Substitutions in a minibinder against Erysipelothrix RsmD

The target is the 16S rRNA (guanine(966)-N(2))-methyltransferase RsmD from Erysipelothrix, or possibly one domain of it.

Target sequence: MRVVAGRFGSRPIKTLKGDTTRPTTDKVRAAIFNRIGPFFNEGAMLDVFGGSGAMAIESISRGIERAVVFEKDVRAFSVIQDNIKTFGLESRIQLKKGDSMKLLETVSGSFEFVFLDPPYRYAQTLKIIKLIIKRDLVVDGGLIICETDKNYDLPDEIDGYSLDCVKDYGISKVRYYKKDK

Starting binder sequence: MDVFDRLYRYMMRKGGPHANQARNFARYRDDRRKLFKLVRNALDFFRREDPEVGRLMEELLAEQ

Predicted starting complex, target first:
Amino acid sequence: MRVVAGRFGSRPIKTLKGDTTRPTTDKVRAAIFNRIGPFFNEGAMLDVFGGSGAMAIESISRGIERAVVFEKDVRAFSVIQDNIKTFGLESRIQLKKGDSMKLLETVSGSFEFVFLDPPYRYAQTLKIIKLIIKRDLVVDGGLIICETDKNYDLPDEIDGYSLDCVKDYGISKVRYYKKDK
Amino acid sequence: MDVFDRLYRYMMRKGGPHANQARNFARYRDDRRKLFKLVRNALDFFRREDPEVGRLMEELLAEQ
């Protein structure tokens, strides 16, 4: 796995080995940023299921100022922490250990985009999205970006947000939700 | 036509990520410091995609 573009482009990102939840591929990550950027001047992002920290690191590489990352799994958390140190991003990425539902209740700030790539067959993805909306975590004009397996079903409309775009990548699907006007 | 307008028109004509980035540049047209910061951040990526875009970005940055 590698940073795709920006000031850290081509640099390797450490990942957990094994057959657990498949992380977002470099190709899918590139496609997401091609749509929402490709490059930024300012803003913050939230990564609700951190994994390797790749979305946050890519965001910073492309000009986002700050990121908040949640990760529950001890081993994944350590990998993210190592990546943050390797890239020198301790002052830009706030890494929080814990359950995403609990952390969403108390997280502060407003984000240009909130990214979710929940583990395979995570049962509460819709509840997570509803909580992000309830907490008003997304700036005006911002996005909730949700990657799931292609067969996972989610509504087109969620609590005043509507599906802006859906992109299929074979085994996964990325949904972009935007606040209704 | 100034350098920014030439860059913008060229990128909009190419479409896709180029058009998306051009719209983002335009948000900062009246803030030269922020515009140039964003152009510098994007330069290596777009120069590799199309040397003409890179040349126009470098021409814009040279106007400081």

All structures and binding effects here are computed rather than measured, and experiments could give different answers.

The first mutant changes Leu38 to Lys and Phe45 to Leu, both in the binder's third helix, and is far less likely to bind than the starting baseline, by the model. In the baseline, Leu38 rests against target Phe39, Phe40 and Asn41, and Phe45 against target Ala5 and Phe39. The mutant has no reliable predicted placement. A charge beside aromatic rings and a smaller hydrophobic side chain could each be costly, but the pair does not separate them.

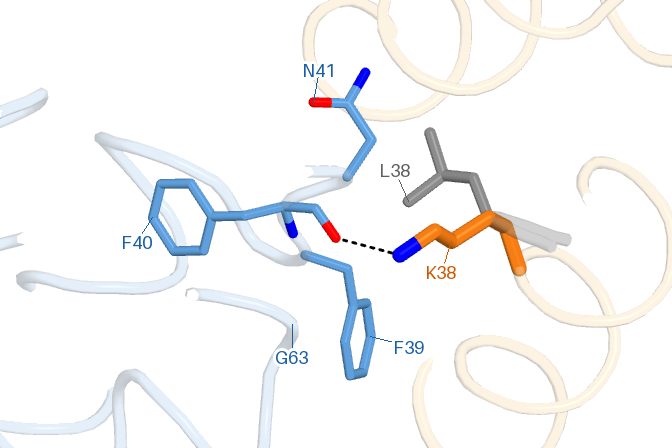
Binder Leu38 to Lys near target Phe39, Phe40, Asn41 and Gly63, with the old side chain gray, the new one orange and the target's residues blue. These views use one predicted model apiece and draw its polar contacts as dashes; the description keeps to bonds found in a majority of the models.

Binder Ala42 to Asn, also in the third helix, is computed to be strongly unfavorable. Alanine sits against target Phe39, while asparagine touches both Pro38 and Phe39 and hydrogen bonds to the Phe39 backbone. However, the binder shifts. Its Asn20 and Gln21 lose their hydrogen bonds to the target backbone, and its Arg23 approaches the like charge of target Lys178. The original arrangement apparently leaves little room at position 42.

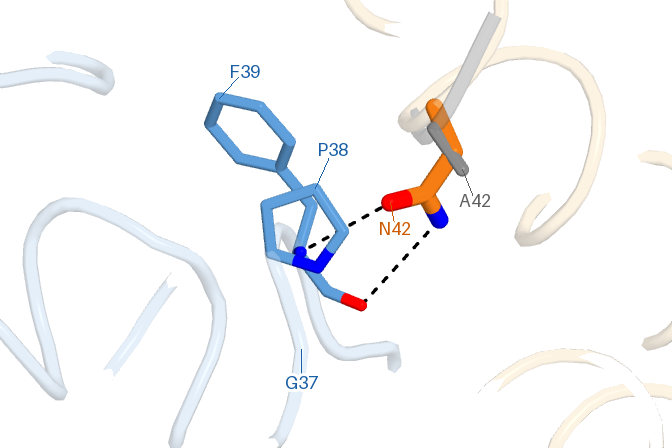
Binder Ala42 to Asn near target Gly37, Pro38 and Phe39, with the old binder laid onto the new pose.

Changing binder Phe46 to Trp leaves predicted binding about the same. The larger ring keeps the contact with target Pro38 but loses that with Phe39, and binder Asn20 moves its hydrogen bonding from the backbone of target Asn34 to that of Ile36 and Gly37. This third-helix site seems to accept either aromatic residue, and phenylalanine stays.

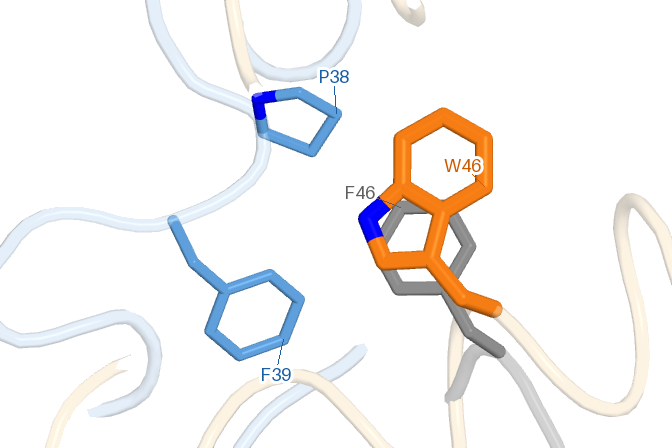
Binder Phe46 to Trp beside target Pro38 and Phe39.

With binder Asn41 changed to Glu and Ala42 to Val, the model finds binding much less likely. In the baseline, this asparagine hydrogen bonds to the backbone of target Phe40 and the alanine meets Phe39; the mutant cannot be placed with confidence. Glutamate lacks the amide's hydrogen bond donor and valine adds branched bulk, so either may be responsible.

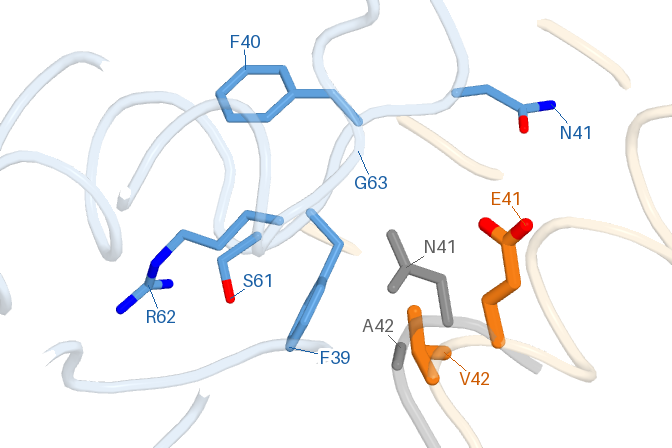
Binder Asn41 to Glu and Ala42 to Val, with target Phe39, Phe40, Asn41, Ser61, Arg62 and Gly63.

Binder Leu35 to Ile is computed to be neutral. This third-helix leucine only grazes target Asn41, and isoleucine makes no consistent contact with the target. A conservative exchange at the margin plausibly matters little, and the baseline is unchanged.

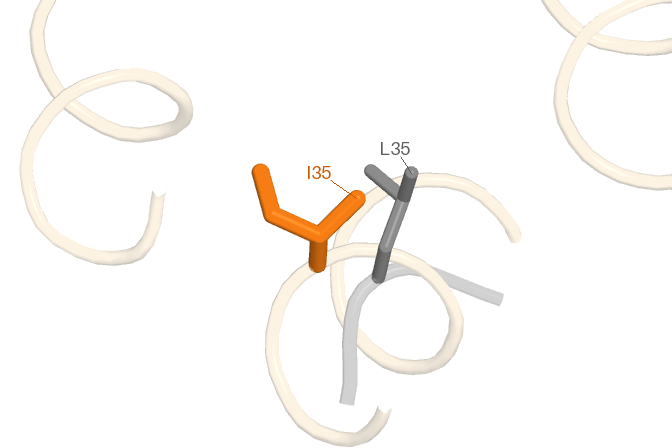
Binder Leu35 to Ile, with no target residue near enough to be drawn.

The mutant carrying binder Ala42 to Arg is far less likely to bind, by the model. A long, charged side chain replaces the methyl group that lies against target Phe39, and no dependable binding arrangement emerges. Together with the asparagine result, this suggests that the site needs a small, nonpolar residue.

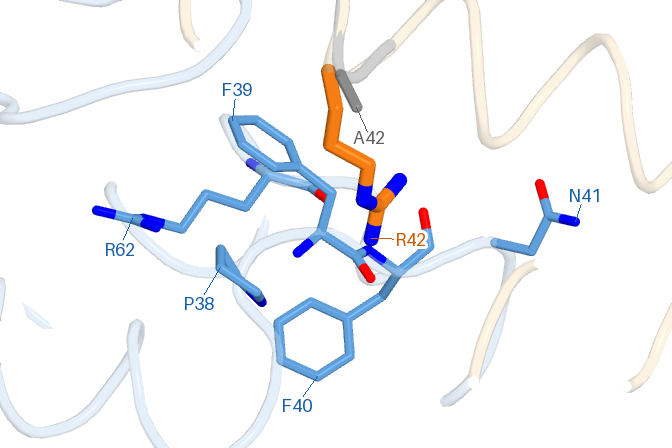
Binder Ala42 to Arg laid onto the earlier design's pose, with target Pro38, Phe39, Phe40, Asn41 and Arg62.

In the binder's second helix, Tyr28 to Ser makes no appreciable difference to the predicted likelihood of binding. Tyrosine leans on target Asn41 and hydrogen bonds to Glu42. Serine instead hydrogen bonds to target Asn41, while binder Lys37 gains a salt bridge with target Glu65. These gains may offset the loss of the ring. The baseline keeps tyrosine.

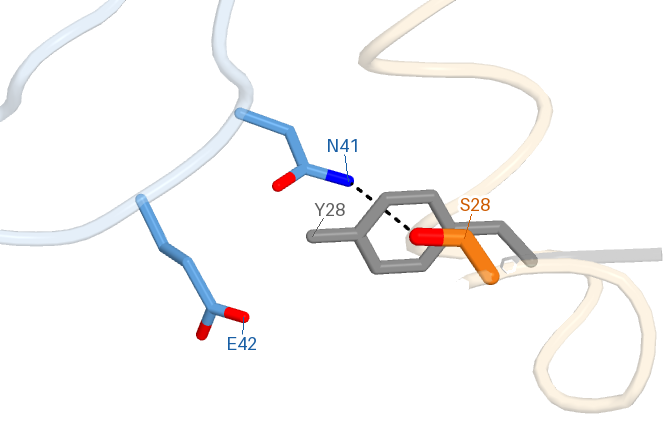
Binder Tyr28 to Ser beside target Asn41 and Glu42.

Binder Leu38 to Lys, now made alone, is computed to be highly unfavorable. The leucine's contacts with target Phe39, Phe40 and Asn41 give way to an uncertain placement, probably because this largely hydrophobic patch poorly accommodates a charge. The substitution is thus enough to account for the first mutant's result, leaving the effect of Phe45 to Leu unknown.

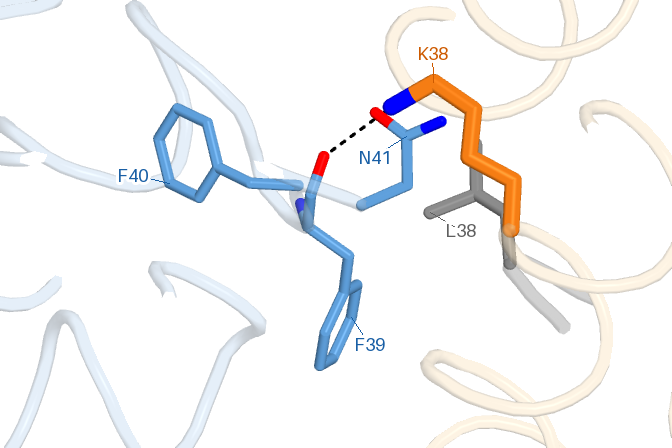
Binder Leu38 to Lys beside target Phe39, Phe40 and Asn41.

Binder Leu38 to Val makes binding more likely, by the model, and this mutant becomes the baseline. Valine keeps the contacts with target Phe40 and Asn41 but no longer reaches Phe39. Elsewhere, binder Tyr28 gains a hydrogen bond to target Asn41, and binder Lys37 a salt bridge with Glu65. The shorter side chain may let these polar groups settle closer while keeping position 38 hydrophobic.

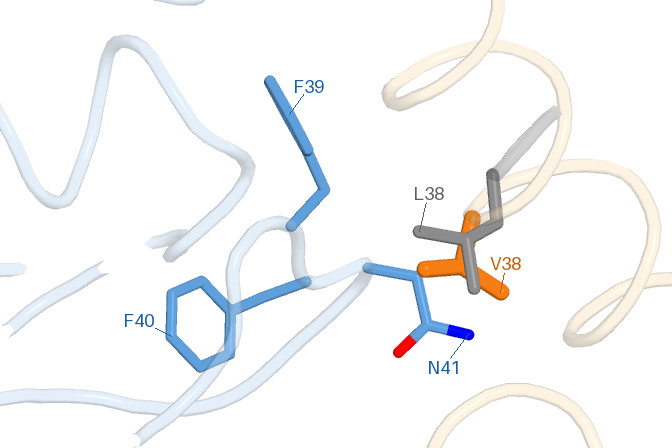
Binder Leu38 to Val beside target Phe39, Phe40 and Asn41.

Binder Lys37 to His together with Val38 to Asn is computed to be very unfavorable. Histidine still touches target Asn41 but loses the lysine's hydrogen bond to that residue's backbone and its salt bridge with Glu65. Asparagine has the same target neighbors as valine, Phe40 and Asn41, but brings a polar amide against the ring. Both changes are plausible costs, and neither is tested alone.

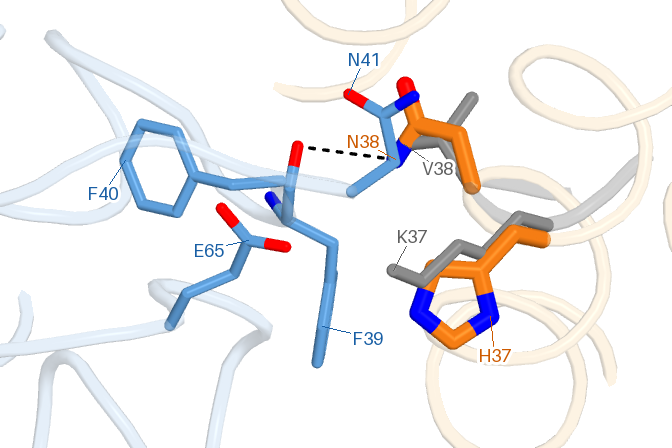
Binder Val38 to Asn and Lys37 to His, with target Phe39, Phe40, Asn41 and Glu65.

Replacing Pro17 with Met in the binder's second helix yields a mutant that the model rates less likely to bind. Proline contacts target Asn34, and methionine keeps that contact while also reaching Pro38. The contacts therefore do not explain the decline, although proline's rigidity may help to shape this end of the helix.

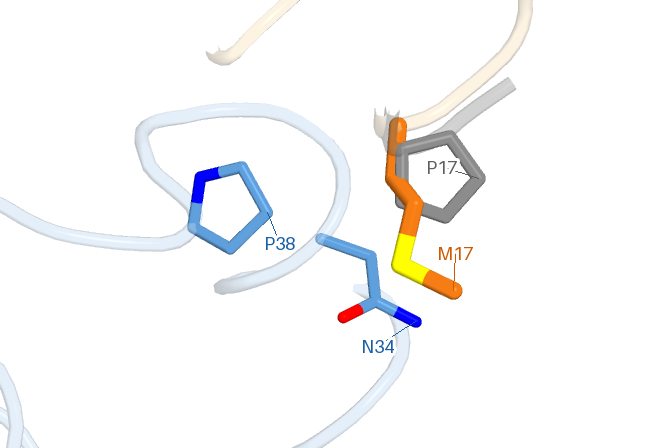
Binder Pro17 to Met beside target Asn34 and Pro38.

For binder Tyr28 to Arg combined with Phe45 to Leu, the computed effect is strongly unfavorable. The baseline's tyrosine lies against target Asn41 and Glu42 and hydrogen bonds to both, while its phenylalanine covers Ala5 and Phe39. Without these rings, the model finds no convincing placement. The earlier tolerance of serine at position 28 casts some suspicion on Leu45, but arginine is a very different replacement and the cause remains open.

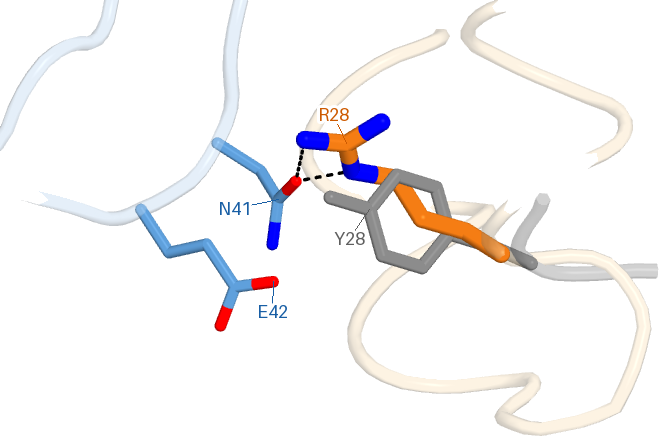
Binder Tyr28 to Arg beside target Asn41 and Glu42.

Binder Asn41 to Ile lowers the modelled likelihood of binding. Isoleucine keeps the contact with target Phe39 and adds one with Arg62, but its side chain cannot replace the hydrogen bond to the Phe40 backbone. Binder Tyr28 also loses its hydrogen bond to target Asn41. In this baseline, the polar losses appear to outweigh the added packing.

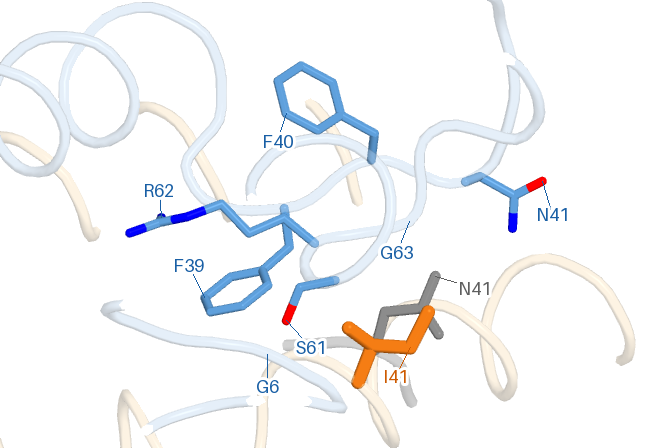
Binder Asn41 to Ile among target Gly6, Phe39, Phe40, Asn41, Ser61, Arg62 and Gly63.

A mutant with binder Gln21 to Glu and Ala42 to Asn is much less likely to bind, by the model. Gln21, in the second helix, lies across target Pro38 and Phe39 and hydrogen bonds to the Phe39 backbone, and Ala42 meets the same phenylalanine. The mutant's position on the target is unresolved. Glutamate removes a hydrogen bond donor, but Asn42 alone already carries a large predicted penalty in the starting design, so the glutamate's share is unknown.

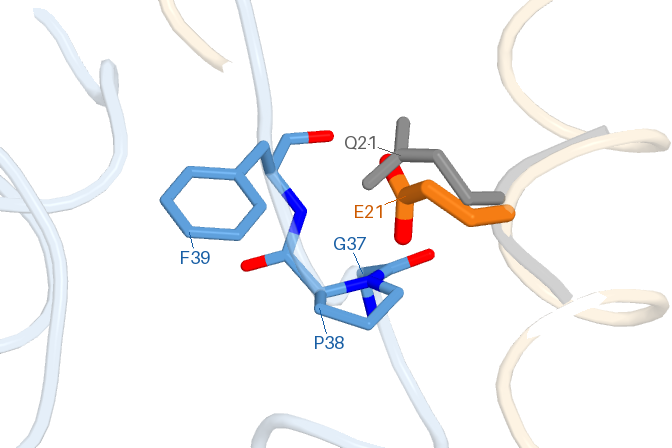
Binder Gln21 to Glu laid onto the earlier design's pose, with target Gly37, Pro38 and Phe39.

Substituting binder Tyr28 to Trp and Lys34 to Tyr is computed to be sharply unfavorable. Tryptophan stays against target Asn41 and Glu42 but hydrogen bonds to neither. At position 34, in the third helix, tyrosine keeps the main-chain hydrogen bond to target Asn41 and still touches Glu42, but the salt bridge is gone. The pair suggests that bulk is a poor substitute for polar partners around this acidic residue.

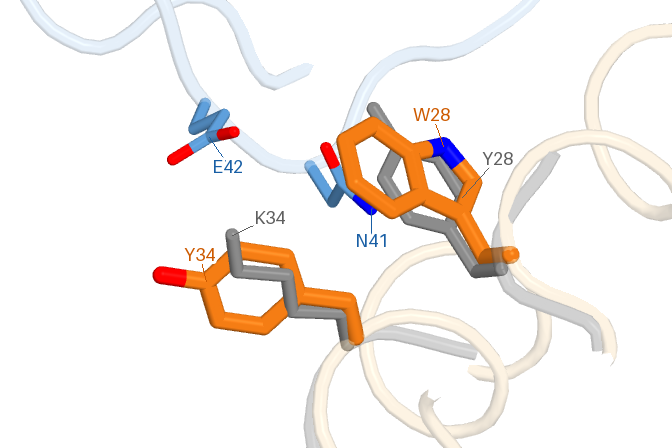
Binder Tyr28 to Trp and Lys34 to Tyr beside target Asn41 and Glu42.

Binder Asn24 to Arg, in the second helix, is computed to be favorable and is carried into the baseline. The asparagine only brushes target Gly37 and Phe39. Arginine extends along Gly37 and Phe40, hydrogen bonds to the Ile36 backbone and forms a salt bridge with Glu112, which binder Arg27 now also engages. Its length and positive charge seem well matched to a site offering both backbone carbonyls and a carboxylate.

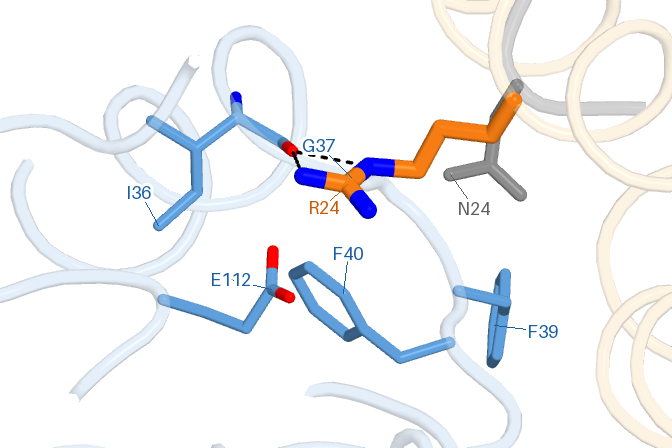
Binder Asn24 to Arg, with target Ile36, Gly37, Phe39, Phe40 and Glu112.

Changing binder Val38 to Leu and Asn41 to Ile gives a mutant that is more likely to bind, by the model, and it becomes the baseline. Leucine regains target Phe39 while keeping Phe40 and Asn41. Isoleucine gives up the hydrogen bond to the Phe40 backbone and rests against target Phe39 and Asn41. Earlier single substitutions favored valine over leucine and asparagine over isoleucine, so the benefit seems to depend on context. The two side chains, a helical turn apart, may form a joint hydrophobic surface, or Arg24 may alter their fit.

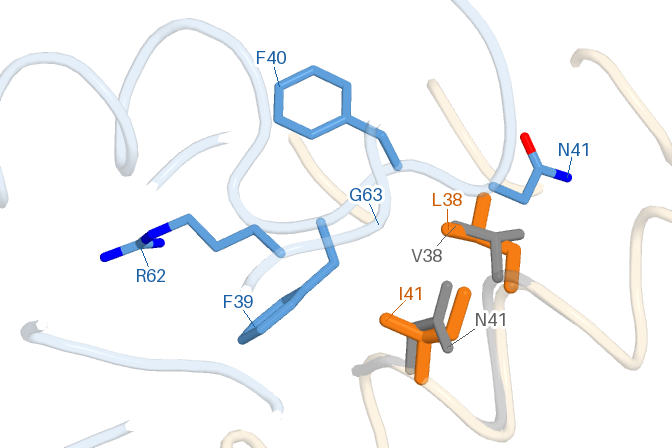
Binder Asn41 to Ile and Val38 to Leu, with target Phe39, Phe40, Asn41, Arg62 and Gly63.

Binder Pro17 to Tyr paired with Lys34 to Asn is computed to be unfavorable. Like methionine before it, tyrosine adds target Pro38 to the contact with Asn34. The new asparagine keeps the main-chain hydrogen bond to target Asn41 but loses both the packing and the salt bridge with Glu42. Either substitution could contribute, and neither is kept.

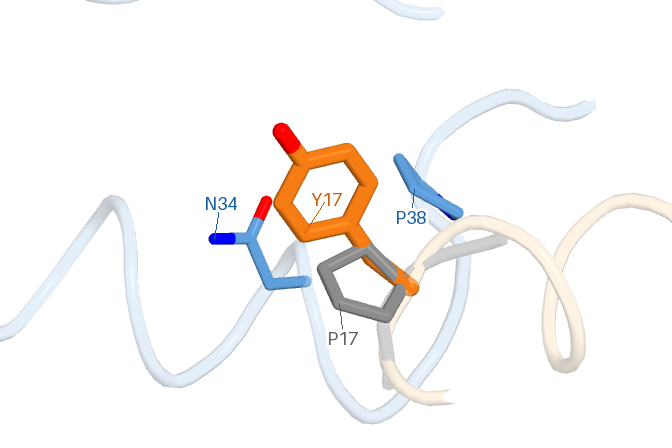
Binder Pro17 to Tyr beside target Asn34 and Pro38.

The best design overall differs from the start by Asn24 to Arg and Asn41 to Ile, with position 38 restored to leucine. By the model, it is far more likely to bind than the starting design, and its interface is predicted with confidence.

Final binder sequence: MDVFDRLYRYMMRKGGPHANQARRFARYRDDRRKLFKLVRIALDFFRREDPEVGRLMEELLAEQ

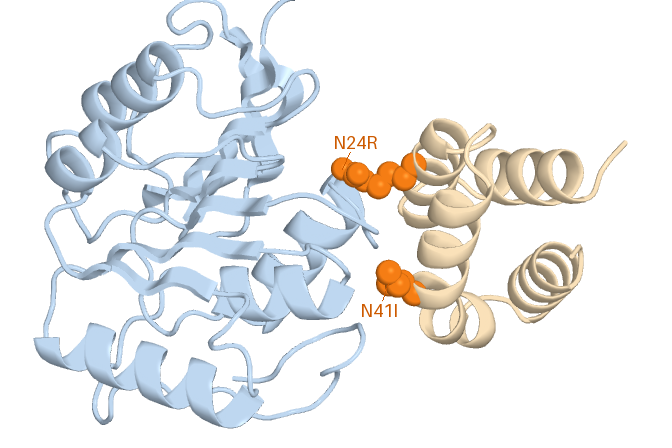
The final complex, with the target pale blue, the binder pale orange and the side chains that differ from the start as orange spheres.

The predictions favor a binder that surrounds the target loop from Gly37 to Glu42, with hydrophobic side chains centered on Phe39. On the binder, this means leucine or valine at position 38, a small alanine at 42 and an aromatic residue at 46. Phe45 also belongs to this surface, though it is never changed alone. Isoleucine at 41 is favored only in the design that also has Leu38 and Arg24.

Around that core, the predictions favor polar partners. Binder Asn20, Gln21 and Arg24 hydrogen bond to the target backbone, and Tyr28 to target Asn41 and Glu42, although serine is tolerated at 28. Binder Arg27, Lys34 and Lys37 pair with target Glu112, Glu42 and Glu65, respectively. The model argues against lysine at binder position 38, larger polar residues at 42, bulky replacements for Pro17, and combinations that remove the salt bridge of either Lys34 or Lys37.